At the centre of this site sits a leucine, the first of three in a row, where a serine-rich loop runs into a strand. The surface belongs to our target, a Roadblock/LAMTOR2 domain-containing protein, and the binder is a nanobody.

Here is the target: MADLNSSCAELVGNVNDALGAAVVDLSSGLLLAAHHTVPYFTQSYLDAVAAAAVDMFRGKTITTVEQLLANQRGTAVQNSIKEVQMSTEHTYHFMSVIPGKENCLLVLITGRKANLGMGWSSLRTALPNVASMCP

And here is the starting nanobody: QVQLQESGGGLVEAGGSLRLSCLGSGLDFPNIRMGWFRQAPGKEREFVASISASGDRTNYADSVKGRFTISRDNAKNTVYLQMSSLKPEDTAVYYCAGNDRQGSAVWGQGTQVTVSS

Structure prediction before any mutation:
């Protein structure tokens, strides 16, 4: 597999009850790649989900906390959130900053029948290949 | 067929201005975020600016804040980058970016901006 879209497709295929996967550029909010199996994942919906992810990892709320920690510790604290697990009524969201690519985020979305441990294991197994293709 | 086509690049003296345009075709343009990136020789591609689908939210790299303005005209499927107070450090190939209906990134071929001192 030679591109990010193929990596997203492979990740979705490897996880039971997977709905989609995406790579997000945290600096811009743009999707670098995506693959999904559900018709209601419109472009407007995916853009909103990507924007929400950027807010979680880089938004003012977290940067305010990071600044307070930096002041108390006497050292810089930036980009400290590396992973987020989010459960909604109908879905699980697995989100990880890609090692070595600080502004790239891999997202896996599943239904609630997915196994959380397998979701994380599959996402983490995909990280090296995804990392090699991120800017 | 999905395409992004940049235009408006060129040679300009430091302190000058340029306006880049990016025409999209085959995209769901009114419903996608659009962005500009740039790549100087020997450097990685870097974020410059982005704009929400409706145009009501913009974001800029620190190095261009106050000098560059991103805008869009959804009726014309076009996004713009107005560049002012240009510096030699702004010399790069500028790329427009968006997404196709499958969520895959779409990049233009790039337009060269060269700022001479």

We number each chain sequentially, without an antibody scheme, and every mutation is in the nanobody. All the structures and outcomes you will meet are computed, not measured. Our starting design has no reliable pose on the target.

## S104P

We begin in CDR3 with S104P, which underperforms the starting design in silico. Proline stiffens the loop and removes a hydroxyl, but with neither version placed confidently, contacts cannot tell us why it loses.

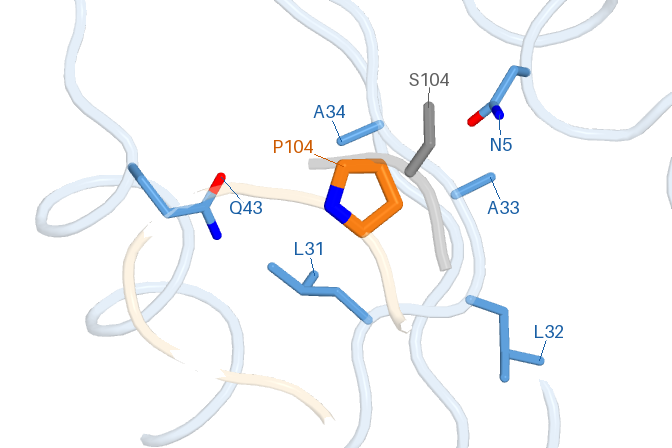
S104P near target N5, L32 and A34, with the old side chain gray, the new one orange and target residues blue. Here and below, any dashes link polar atoms that lie close in one sampled model; the discussion ignores those that don't recur across predictions.

## N31Q

N31Q, in CDR1, also comes out behind in the prediction. The amide moves one carbon farther out, the pose remains uncertain, and we keep the starting sequence.

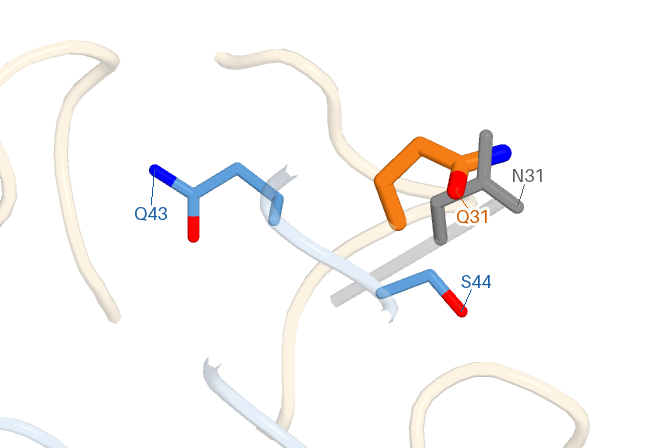
N31Q beside target Q43 and S44.

## G103S

Back in CDR3, G103S is predicted to bind far better. A credible pose appears, with the new serine resting against the target's strand residue A34. Serine is less flexible than glycine, so it may steady the loop while adding little bulk. This becomes the best design so far.

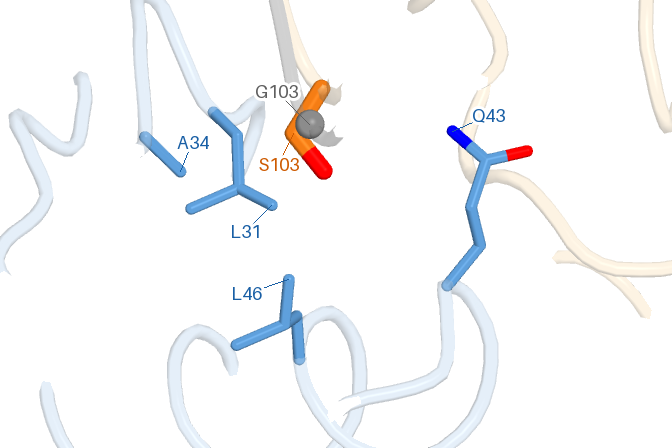
G103S with target L31, A34, Q43 and L46.

## I32S

Add I32S in CDR1, and the modelled interface improves. Both isoleucine and serine only graze the target's helix residue Q43, but the surroundings shift. The nanobody's N31 gains a backbone hydrogen bond to Q43, while its D100 loses one. Its S103 eases off target A34, and its A105 loses a backbone bond with target L32. Perhaps a smaller residue lets CDR1 settle against the helix. We carry both serines forward.

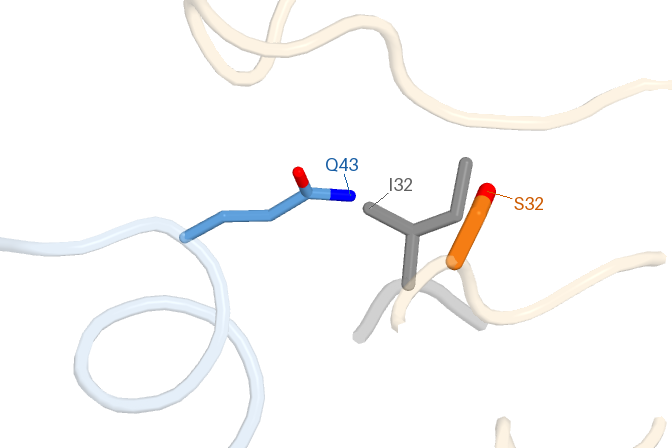
I32S next to target Q43.

## N59W

N59W, in CDR2, falls far behind the best design so far in the prediction. The asparagine hydrogen-bonds to the backbone of target S27; with tryptophan, the nanobody has no dependable pose. The large ring may be too much for this spot beside the target's loop.

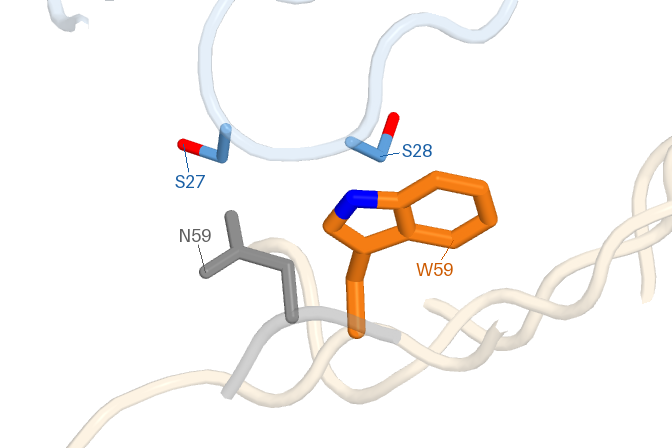
N59W by target S27 and S28.

## S103D

With S103D in CDR3, the modelled interface deteriorates sharply. The serine lightly brushes target L31, A33, A34, Q43 and L46, a mostly nonpolar group. Aspartate would put a charge there with no positive partner among them, which plausibly explains why the pose becomes uncertain.

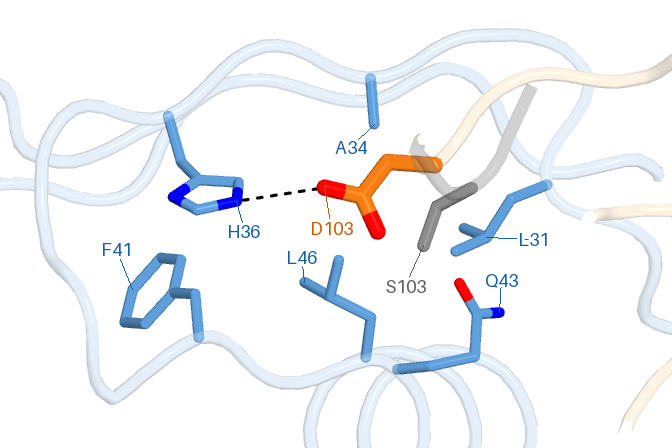
S103D among target L31, A34, F41, Q43 and L46.

## N99W

N99W, also in CDR3, underperforms badly in silico. The asparagine has two jobs, lying against target L31 and hydrogen-bonding to its backbone. Tryptophan is much bulkier and lacks the amide, and the model can no longer place the nanobody with confidence.

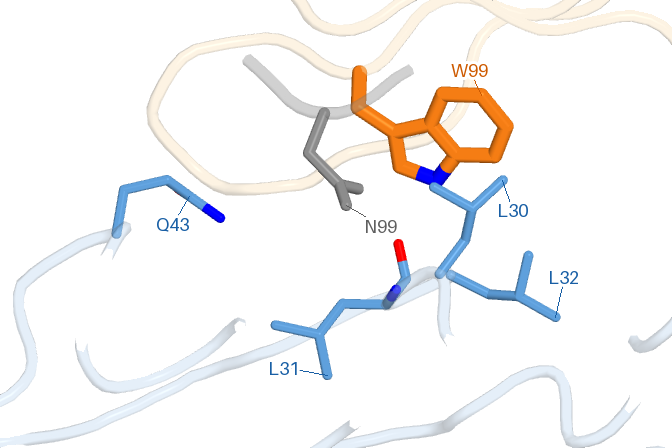
N99W with target L30, L31, L32 and Q43.

## N99G

What about the opposite extreme? N99G is predicted to bind much worse too, again without a trustworthy pose. Glycine cannot crowd anything, so bulk alone does not account for this position. More likely, both mutants miss the asparagine's particular fit to target L31.

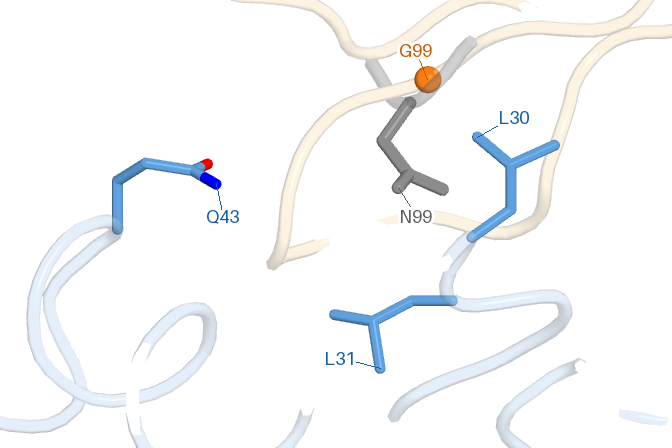
N99G near target L30, L31 and Q43.

## S104Y

S104Y, in CDR3, comes out well behind in the prediction. Serine's hydrogen bond to target N5 gives way to a tyrosine that leans on target A34 and hydrogen-bonds to target H35. The nanobody's R33 also gains a bond to the backbone of target S28, and its E44 forms a salt bridge with target K101. These gains do not explain the result, so notice that new contacts need not mean a better design.

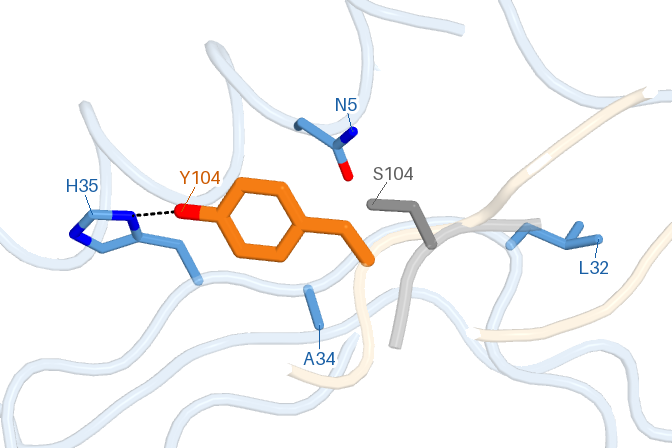
S104Y with target N5, L32, A34 and H35.

## R33Q

In CDR1, R33Q makes the modelled interface deteriorate severely. Arginine lies along target G29, L30 and D47 and forms a salt bridge with that aspartate. Glutamine is shorter and neutral, and leaves no convincing pose. Both reach and charge probably matter, though this mutant cannot separate them.

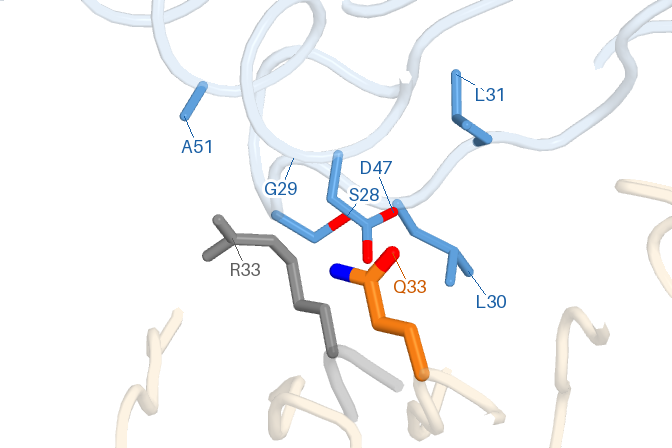
R33Q facing target G29, L30 and D47.

## A97T

A97T, at the base of CDR3, is predicted to bind far worse. The alanine makes only glancing contact with target L30, yet threonine leaves the pose unresolved. Its branched side chain may crowd the leucine or disturb the nanobody's own packing.

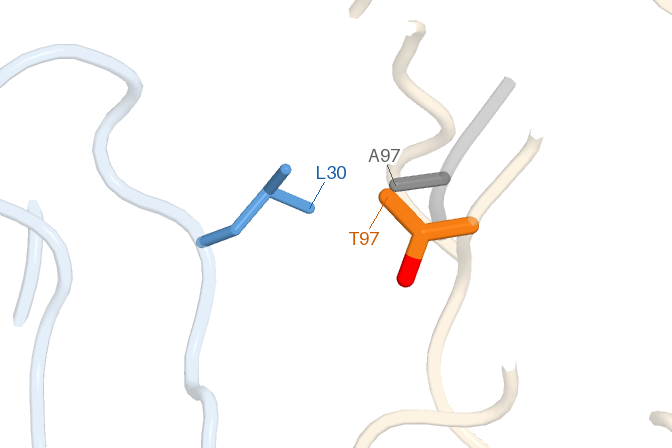
A97T beside target L30.

## D100F

D100F, further along CDR3, underperforms by a wide margin in silico. The aspartate just skims target Q43, and with phenylalanine no reliable pose remains. So faint a contact explains little; the aspartate may instead help shape the loop.

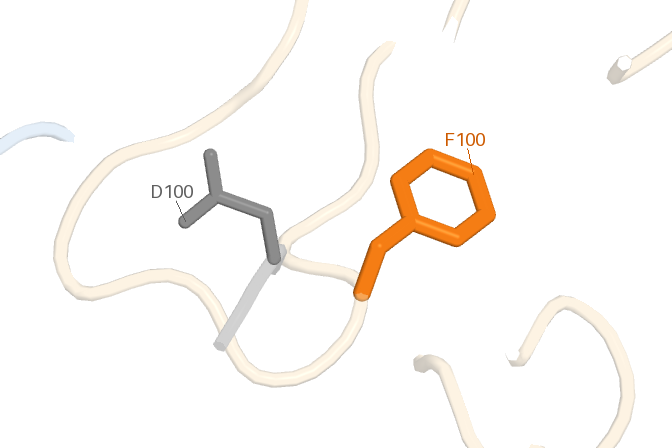
D100F, with no target residue close enough to be drawn.

## N31T

Returning to CDR1, N31T comes out behind in the prediction. The backbone hydrogen bond from this position to target Q43 disappears, and threonine merely brushes target Q43 and S44. Since glutamine also lost ground earlier, asparagine may best suit the local shape of the loop.

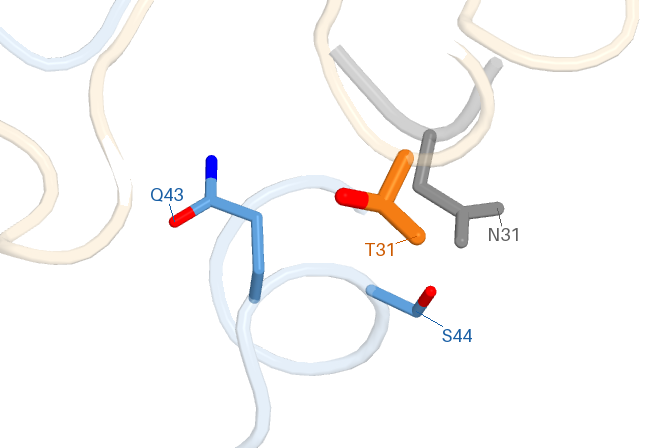
N31T beside target Q43 and S44.

## S32N

Next door, S32N is predicted to bind much worse. Asparagine grazes target D47 as well as Q43. The nanobody gains bonds from S103 to target Q43 and from the A105 backbone to target L32. But it loses the N31 bond to target Q43, the N59 bond to target S27 and the R33 salt bridge with target D47. Serine now beats both isoleucine and asparagine, suggesting that small size matters more than polarity alone.

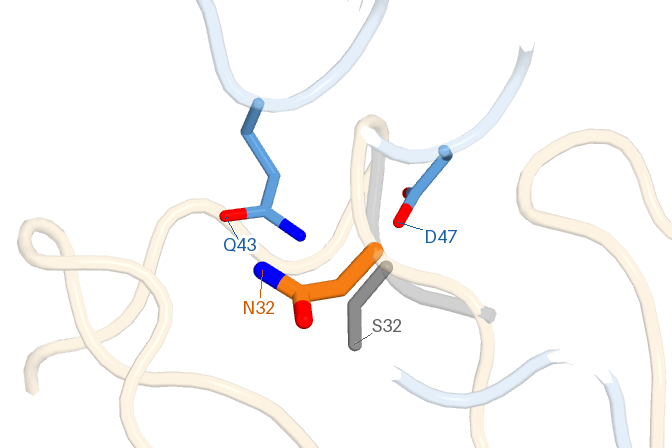
S32N with target Q43 and D47.

## S50T

S50T adds a methyl group in CDR2, and the modelled interface deteriorates markedly. Threonine keeps the hydrogen bond to the backbone of target S28 but loses serine's snug fit against that residue. The nanobody's A105 regains its backbone bond with target L32, while its N31 loses the bond to target Q43 and its R33 no longer rests on target L30. The methyl seems to nudge the whole interface.

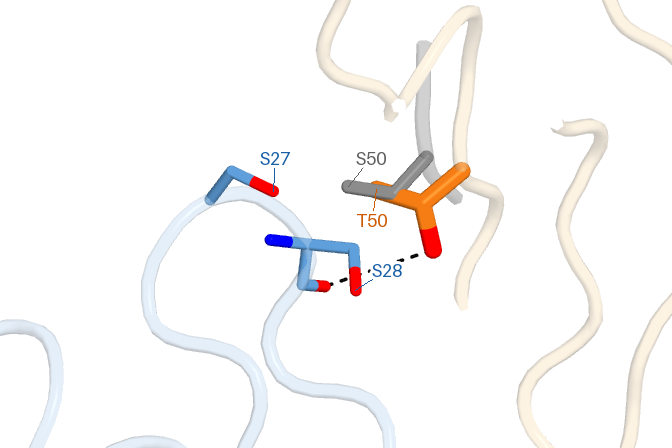
S50T against target S27 and S28.

## N59P

N59P, in CDR2, strongly outperforms the best design so far in silico. Proline gives up the hydrogen bond to the backbone of target S27 and hardly contacts it. The gains lie elsewhere: the nanobody's S32 and D100 backbone now hydrogen-bond to target Q43, and its R33 to the backbone of target G29. Unlike tryptophan, compact proline may let the nanobody seat itself better. We keep it.

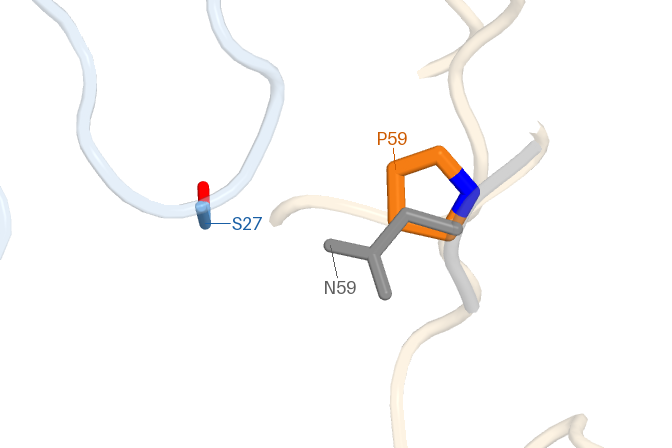
N59P next to target S27.

## N99R

N99R, in CDR3, lands far behind this new design in the prediction. The asparagine still rests on target L31 and bonds to its backbone, and its own backbone now bonds to target Q43. With arginine, confidence in the pose is gone. Aromatic, tiny and charged replacements have all fared badly, which points to a need for a compact amide.

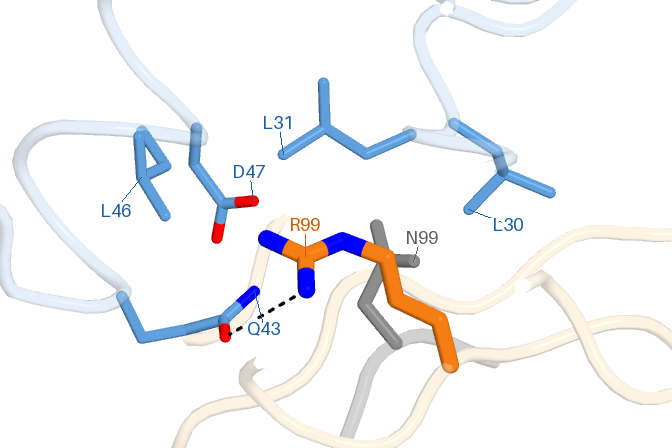
N99R among target L30, L31, Q43, L46 and D47.

## What the target wants

The overall best design combines G103S, I32S and N59P. It is predicted to bind far better than the start, with a confidently modelled interface.

Its sequence is: QVQLQESGGGLVEAGGSLRLSCLGSGLDFPNSRMGWFRQAPGKEREFVASISASGDRTPYADSVKGRFTISRDNAKNTVYLQMSSLKPEDTAVYYCAGNDRQSSAVWGQGTQVTVSS

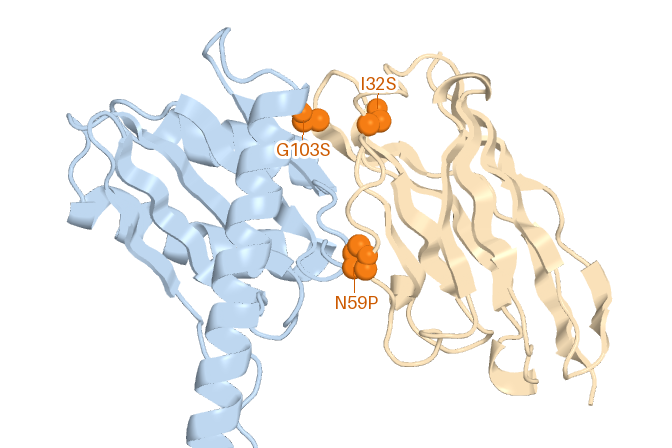
The whole final complex, target pale blue and nanobody pale orange, with side chains that differ from the start as orange spheres.

The predictions favor a binder that reaches the exposed backbone of the target's loop. The nanobody's S50 bonds to target S28, its R33 to target G29, and its N99 to target L31. Those positions call for a small hydroxyl, a long positive side chain and a compact amide, respectively, with R33 also pairing with target D47.

Target Q43 gathers hydrogen bonds from the nanobody's S32 and the backbones of N31, N99 and D100. At the edge, the nanobody's S104 bonds to target N5, and its A105 bonds backbone to backbone with target L31 while resting on target L32. Other supports go untested by mutation: framework F37 against target L30, framework F47 against target S27 and S28, and the R57 salt bridge with target D55.

Around these contacts, the predictions favor small nanobody residues: serine at 32 and 103, alanine at 97 and proline at 59. They argue against large aromatics at 59, 99, 100 and 104, a negative charge at 103, and even modest extra bulk at 32, 50 or 97.